Biochemist: How does a nanobody grip a helical surface where small, greasy side chains lie among acidic ones? It has to cover the former without stranding the charges on the latter.

Structural biologist: That is the problem posed by this site on a plasmid stabilization system protein from Pirellulaceae. All structures and binding effects here are computed, not measured.

Biochemist: Residues are numbered sequentially along each chain, with no antibody scheme.

The target is: MSRYLLSHSANANLDEIAGDASNAVAILEALHNTFQVLANHPGVGTLREDLLPGIRVFSPPRPANNYVIFFYPISGGIEVAAVIHGSRDWISMFTDGFRPKKS

The starting nanobody, our first parent, is: QVQLVESGGGLVQAGGSLRLSCAASGYTPGILVMGWFRQAPGKEREGVAAMRISDGTTLYADSVKGRFTISRDKGKNTVYLQMDSLKPEDTATYYCAAVVKTPAGGLPFHWGQGTQVTVSS

The two are predicted to dock like this:
């Protein structure tokens, strides 16, 4: 059975999402179901070599439709690299090297 | 296995109050978020309130802000929904729900069986 792995960044994103809305359980459930679909069918994501080598993106269905999933195909499934709210300027984040500012 | 058990539902007059409880039993390390949903007949289930367990952050649907309060017992895996100033449109089956984040990276989610709240005018 194909599996998904969560990167450190993706884990932090899920922690943030848990505090985003009154329906957070339903959002996280939809994300989980989507991660599992992507693990079984990694090619359905859109390849975005312009962001990072090999990265794919996918928009989950409602109620998680305001988020974008960033992932890599791996042996046996996928690795989820990030889950970012679609209102954010995530293109700018990747063109700046996808590095959080140090504090 | 996590099991969620709701209690505290019932019949109440408009303007009244109820307190719902949701106890999480079984193995529960890593609960990420617990929340309350409701569903009236013929309507889609909607999120009412949620609490991120790590820091206690709470969130509410606009329709219940100022009237409903989610809280928890420290040291127990129990959350509450205090419902004040109840209206007939709050009539619904109320469900407790949780997402757990496992060390292996899984996200098991759990739903209670539901408890009926009926608000008479």
């Amino acid at each position: 059975m194909s599996r998904y792995l969560l990167s450190h960044s993706a884990n932090a994103n899920l922690d943030e999402i848990a505090g985003d809305a009154s329906n957070a359980v339903a959002i996280l459930e939809a994300l989980h179901n989507t991660f599992q679909v992507l693990a079984n069918h990694p090619g359905v994501g859109t390849l975005r070599e312009d962001l990072l080598p090999g990265i794919r993106v996918f928009s989950p269905p409602r109620p998680a439709n305001n988020y974008v999933i960033f992932f890599y195909p791996i042996s046996g499934g996928i690795e989820v690299a990030a889950v970012i709210h679609g209102s954010r300027d995530w293109i700018s984040m990747f063109t700046d090297g996808f590095r959080p500012k140090k504090s | 296995q996590v099991q969620l058990v709701e209690s505290g539902g019932g019949l109440v007059q408009a303007g009244g109050s109820l307190r719902l409880s949701c106890a999480a039993s079984g193995y529960t390390p890593g609960i990420l978020v617990m929340g309350w949903f409701r569903q009236a007949p013929g309507k889609e289930r909607e999120g009412v309130a949620a609490m991120r367990i790590s820091d206690g952050t709470t969130l509410y649907a606009d329709s219940v802000k100022g009237r409903f309060t989610i809280s928890r017992d420290k040291g127990k895996n129990t959350v509450y929904l205090q419902m004040d100033s109840l209206k007939p449109e709050d009539t619904a089956t109320y469900y407790c729900a949780a997402v757990v984040k496992t060390p292996a990276g899984g996200l098991p989610f759990h739903w209670g069986q539901g408890t009926q709240v009926t608000v008479s005018s």

The first step makes two swaps in the binder, L32M and K101Y. What do the old residues touch?

Structural biologist: Leu32 in CDR1 rests against target Asp15 and Ala18. Lys101 in CDR3 hydrogen-bonds to target Asn11 and forms a salt bridge with Asp15. The pair is predicted to be very harmful, leaving no reliable binding arrangement. Losing the lysine's charge may be responsible, but this step cannot separate the swaps.

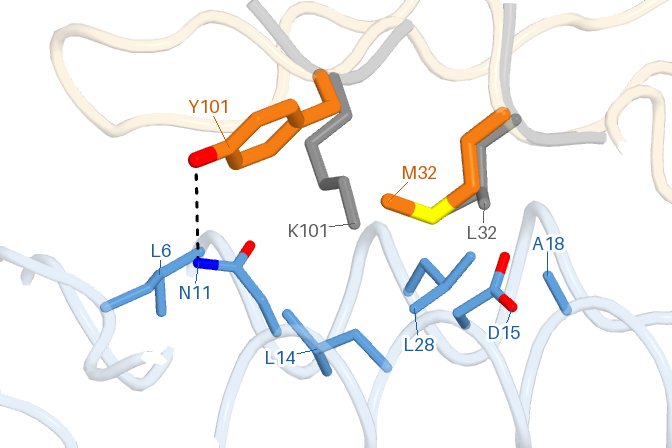
L32M and K101Y near target Asn11, Asp15 and Ala18, with old side chains gray, new ones orange and target residues blue. Each close-up shows one of several predicted models, with close polar atoms joined by dashes; the text goes by what most predictions agree on, which may be fewer bonds.

Biochemist: What about L32M with F109P?

Structural biologist: Leu32 again starts beside target Asp15 and Ala18, while Phe109 in CDR3 lies against target Glu29 and His32. This combination is predicted to be very helpful and becomes the parent. Met32 reaches target Leu14 and Ala18, and Pro109 keeps the phenylalanine's partners. Binder Leu107 gains a backbone hydrogen bond to target Tyr4 and contact with Leu6, and binder Trp111 meets target Glu29, although Lys101 loses its bond to Asn11. Proline may reshape the loop favorably, but neither swap earns the credit alone.

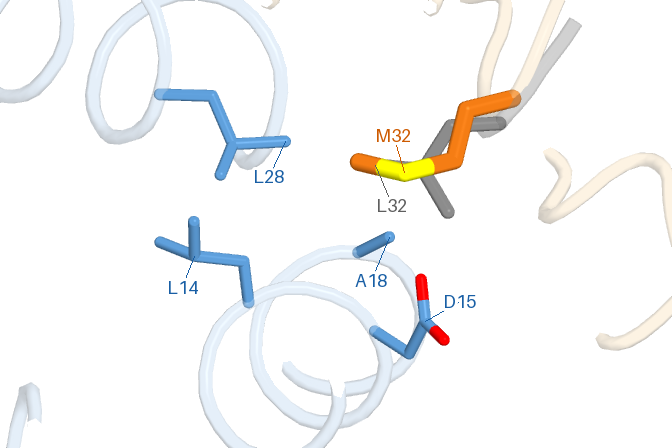
L32M beside target Leu14, Asp15 and Ala18.

Biochemist: What does A97V do to that parent?

Structural biologist: Ala97 in CDR3 touches target Val25. Valine is predicted to be very harmful, and the complex has no trustworthy model. There is probably too little room for a branched side chain.

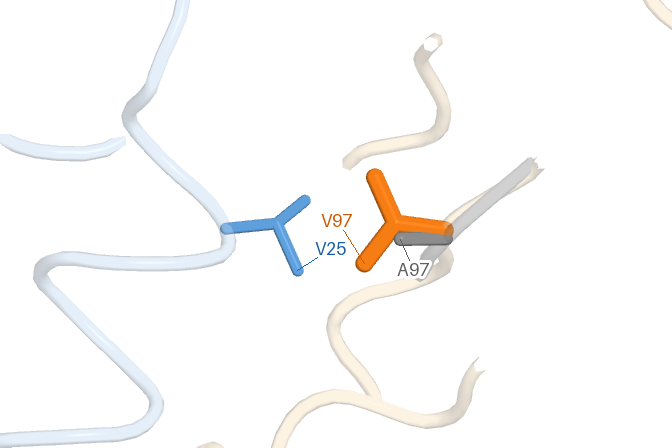
A97V and target Val25, overlaid on the parent's pose.

Biochemist: And P109R?

Structural biologist: Binder Pro109 sits against target Glu29 and His32. The swap is predicted to be severely harmful, with no dependable docking. Although a nearby glutamate looks inviting, a long, flexible cation may suit this spot less than a compact ring.

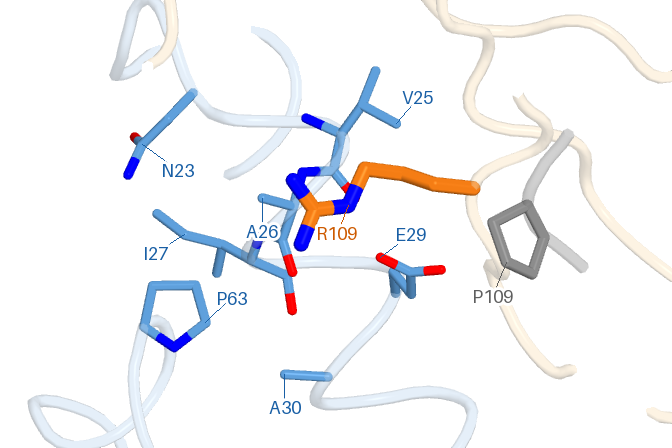
P109R near target Ala26 and Glu29, overlaid on the parent's pose.

Biochemist: How does V99G fare?

Structural biologist: Val99 in CDR3 covers target Val25 and Leu28. Glycine is predicted to be very harmful, and the binder's placement becomes uncertain. Removing the side chain would plausibly leave a gap over that hydrophobic patch.

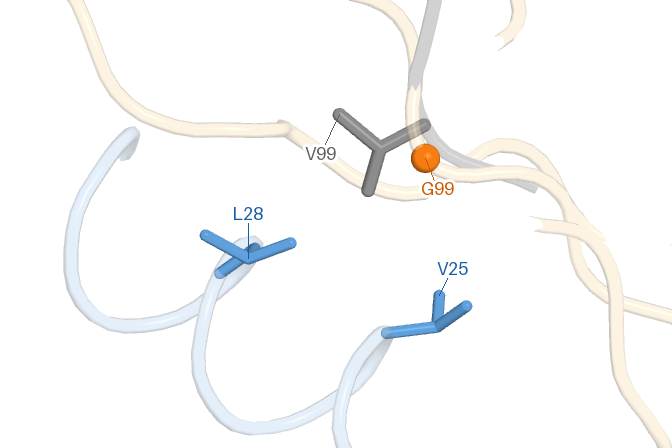
V99G with target Val25 and Leu28, overlaid on the parent's pose.

Biochemist: What happens with R52L in CDR2?

Structural biologist: Binder Arg52 hydrogen-bonds to the backbone of target Asp15 and lies along Ala18 and Gly19. Leucine is predicted to be strongly harmful, and no convincing complex emerges. It offers a greasy surface but cannot donate that bond, which may explain the loss.

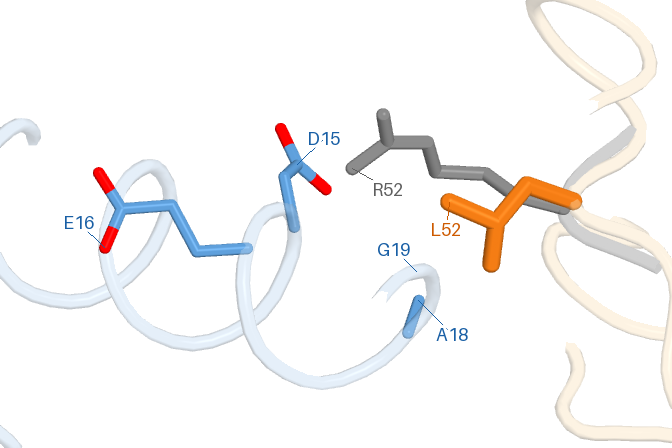
R52L near target Asp15, Ala18 and Gly19, overlaid on the parent's pose.

Biochemist: Suppose A50E comes with P109A.

Structural biologist: Ala50 in CDR2 touches target Ser22, and binder Pro109 meets target Glu29 and His32. Together the swaps are predicted to be harmful. Glu50 hydrogen-bonds to the backbone of target Asn23, Ala24 and Val25, while Ala109 retains only Glu29. Elsewhere, binder Gly47 bonds to Asn23 and Lys101 to Asn11. Arg52 takes over the Asp15 salt bridge from Lys101, and binder Leu59 leaves target Gly19. The cost of burying a carboxylate or losing proline could outweigh the new bonds.

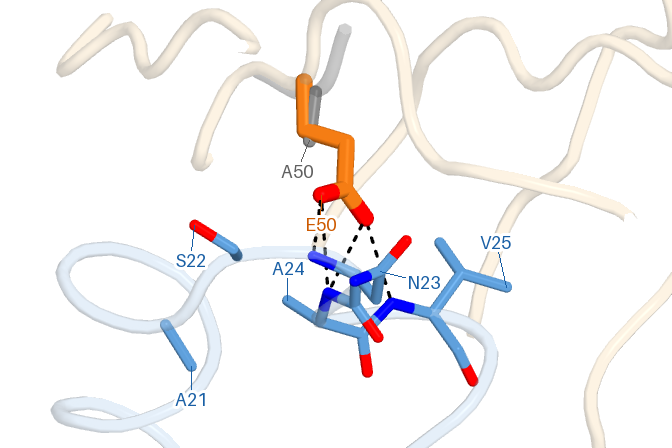
A50E beside target Ser22, Asn23, Ala24 and Val25.

Biochemist: And R52E with L59F?

Structural biologist: Binder Arg52 holds the target's Asp15 backbone, and Leu59, also in CDR2, spans target Gly19 through Ser22. The pair is predicted to be very harmful, with no reliable placement. Glutamate would bring negative charge to an acidic region, though the bulkier phenylalanine could contribute too.

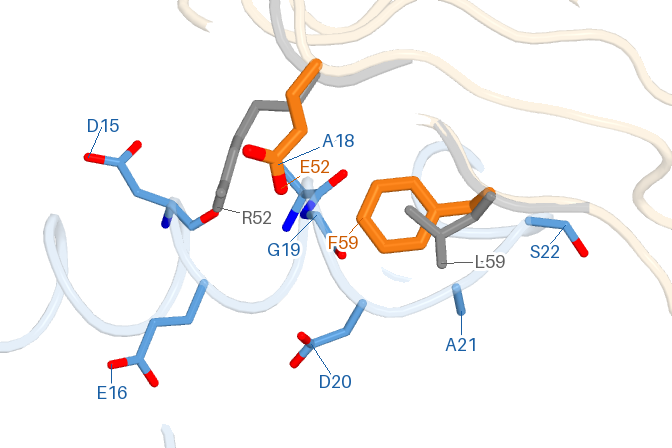
R52E and L59F near target Asp15 and Gly19 through Ser22, overlaid on the parent's pose.

Biochemist: What about A104S with P109F, both in CDR3?

Structural biologist: Binder Ala104 has no consistent target partner, while Pro109 touches target Glu29 and His32. This step is predicted to be strongly harmful. Ser104 also makes no lasting contact, and Phe109 keeps both partners, but binder Leu107 loses its backbone bond to target Tyr4. That bond arrived with proline and leaves with it, suggesting an effect on loop shape, although serine's role is not excluded.

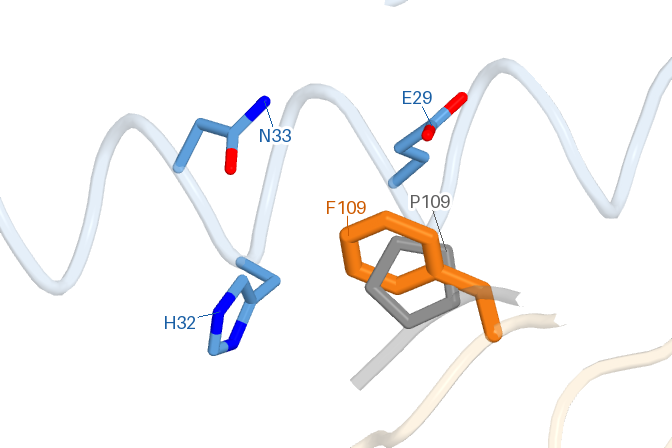
P109F beside target Glu29 and His32.

Biochemist: How does R52I compare with the parent?

Structural biologist: It replaces the binder arginine lying along target Asp15, Ala18 and Gly19. Isoleucine is predicted to be very harmful, and the docking is again unreliable. Like leucine, it presumably lacks the necessary reach and hydrogen-bond donor.

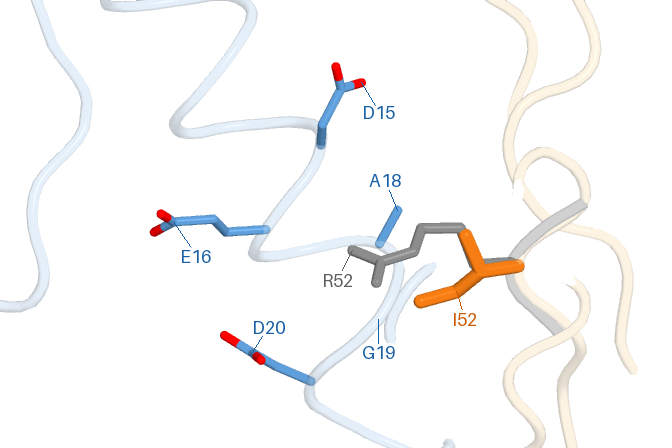
R52I near target Asp15, Ala18 and Gly19, overlaid on the parent's pose.

Biochemist: What does P108A do?

Structural biologist: Pro108 in CDR3 only grazes target His32. Alanine is predicted to be helpful, so this design becomes the parent. Ala108 has no persistent target contact, but its neighbor Leu107 gains a backbone hydrogen bond and closer contact with His32, and binder Lys101 regains target Asn11. Binder Met32 gives up target Ala18, and Leu107 gives up target Leu6. Removing this ring may let the loop settle better against the helix.

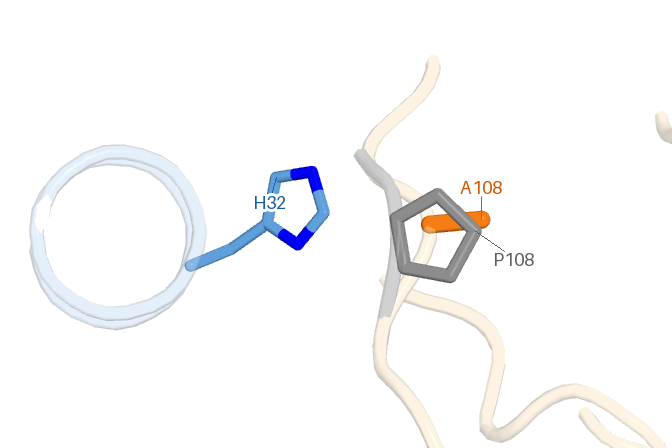
P108A beside target His32.

Biochemist: From there, what about A97G with L107I?

Structural biologist: Binder Ala97 touches target Val25. Binder Leu107 contacts target Leu14 and His32, with backbone bonds to Tyr4 and His32. The pair is predicted to be harmless but brings no gain, so the parent stays. Gly97 only brushes Val25, Ile107 keeps the leucine's contacts and adds target Leu28, and Lys101 loses Asn11. Small gains and losses may cancel.

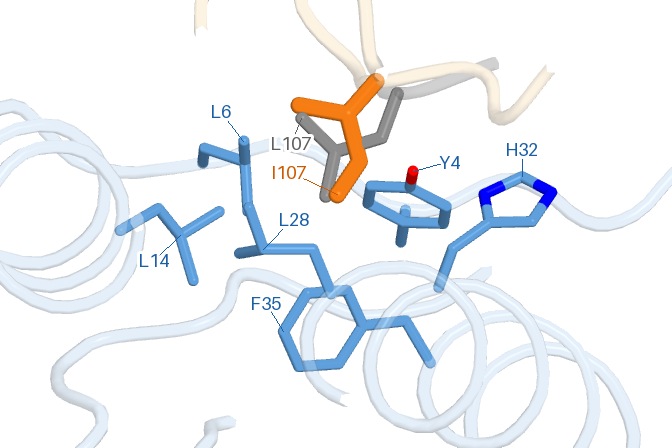
L107I among target Tyr4, Leu14, Leu28 and His32.

Biochemist: And R52W?

Structural biologist: Binder Arg52 still bonds to the target's Asp15 backbone and covers Ala18 and Gly19. Tryptophan is predicted to be severely harmful, giving no credible complex. It can donate a hydrogen bond, so a donor alone seems insufficient. Arginine's charge, reach or slender shape probably matters too.

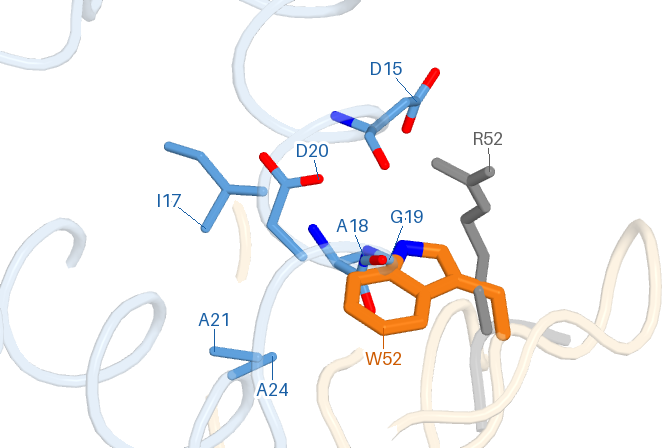
R52W near target Asp15, Ala18 and Gly19, overlaid on the parent's pose.

Biochemist: How about A98F?

Structural biologist: Ala98 in CDR3 makes only glancing contact with target Val25. Phenylalanine is predicted to be harmless, with essentially no change, and is not carried forward. It hardly reaches Val25 either, so its bulk probably points away from the interface. Binder Ser54 gains a hydrogen bond to target Asp15, without evident benefit.

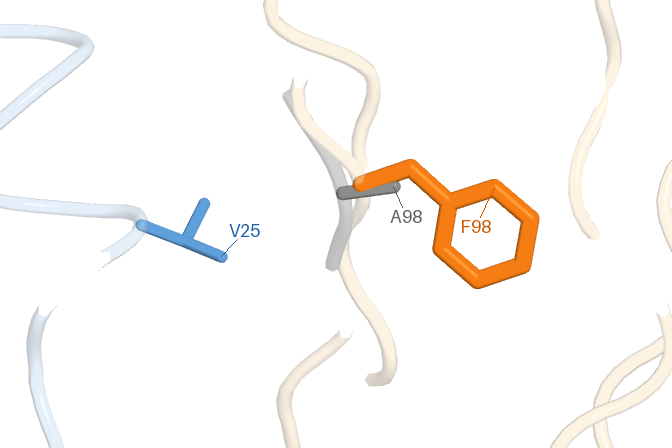
A98F near target Val25.

Biochemist: What if R52E is paired with L59E?

Structural biologist: Binder Arg52 meets target Asp15, Ala18 and Gly19, and binder Leu59 follows Gly19 through Ser22. These swaps are predicted to be very harmful, leaving the binding arrangement unresolved. Added carboxylates near target Asp15 and Asp20 would probably be repelled, though their separate effects are unknown.

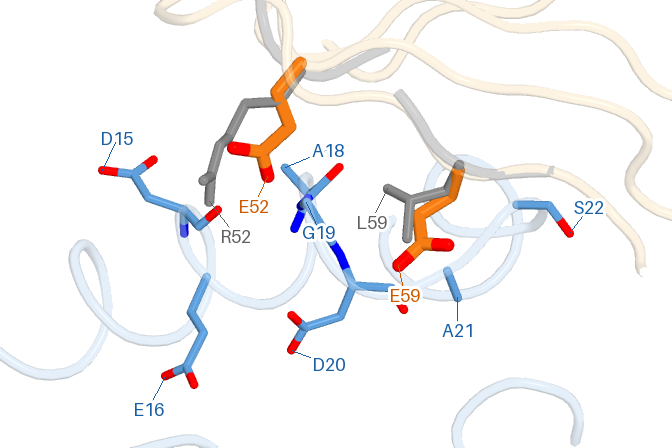
R52E and L59E near target Asp15 and Asp20, overlaid on the parent's pose.

Biochemist: And V99Y?

Structural biologist: Binder Val99 nestles against target Val25 and Leu28. Tyrosine is predicted to be strongly harmful, with no dependable model of the complex. Since glycine also fares badly, this spot seems to need a hydrophobic side chain of about valine's size.

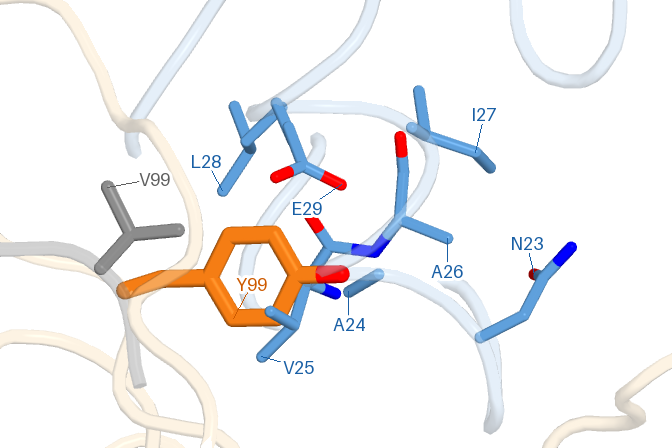
V99Y near target Val25 and Leu28, overlaid on the parent's pose.

Biochemist: Which design comes out best overall?

Structural biologist: The one carrying L32M, P108A and F109P. It is predicted to be much better than the start, and its interface is modelled with confidence.

Its sequence is: QVQLVESGGGLVQAGGSLRLSCAASGYTPGIMVMGWFRQAPGKEREGVAAMRISDGTTLYADSVKGRFTISRDKGKNTVYLQMDSLKPEDTATYYCAAVVKTPAGGLAPHWGQGTQVTVSS

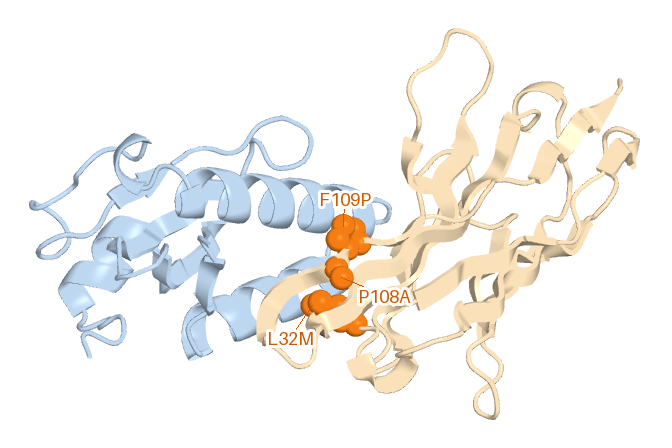
The final complex, with the target pale blue, the binder pale orange and side chains that differ from the start as orange spheres.

Biochemist: So what does this target want from a binder?

Structural biologist: The predictions favor a close hydrophobic fit bordered by positive charge. Around target Val25, they favor a small residue at binder position 97 and valine at 99, supported by Val33 and Phe37. At target Asp15, they favor binder Arg52 reaching the backbone and Lys101 pairing with the carboxylate. Binder Met32 covers target Leu14 and Leu59 follows the target's loop, while Glu44, never varied, pairs with target Arg62.

In CDR3, they favor leucine or isoleucine at 107 with its backbone bonded to target Tyr4 and His32, followed by alanine at 108 and proline at 109. They argue against replacing Arg52, crowding 97, and markedly shrinking or enlarging 99. Added acids in CDR2 also look unfavorable, though they appear only in paired swaps.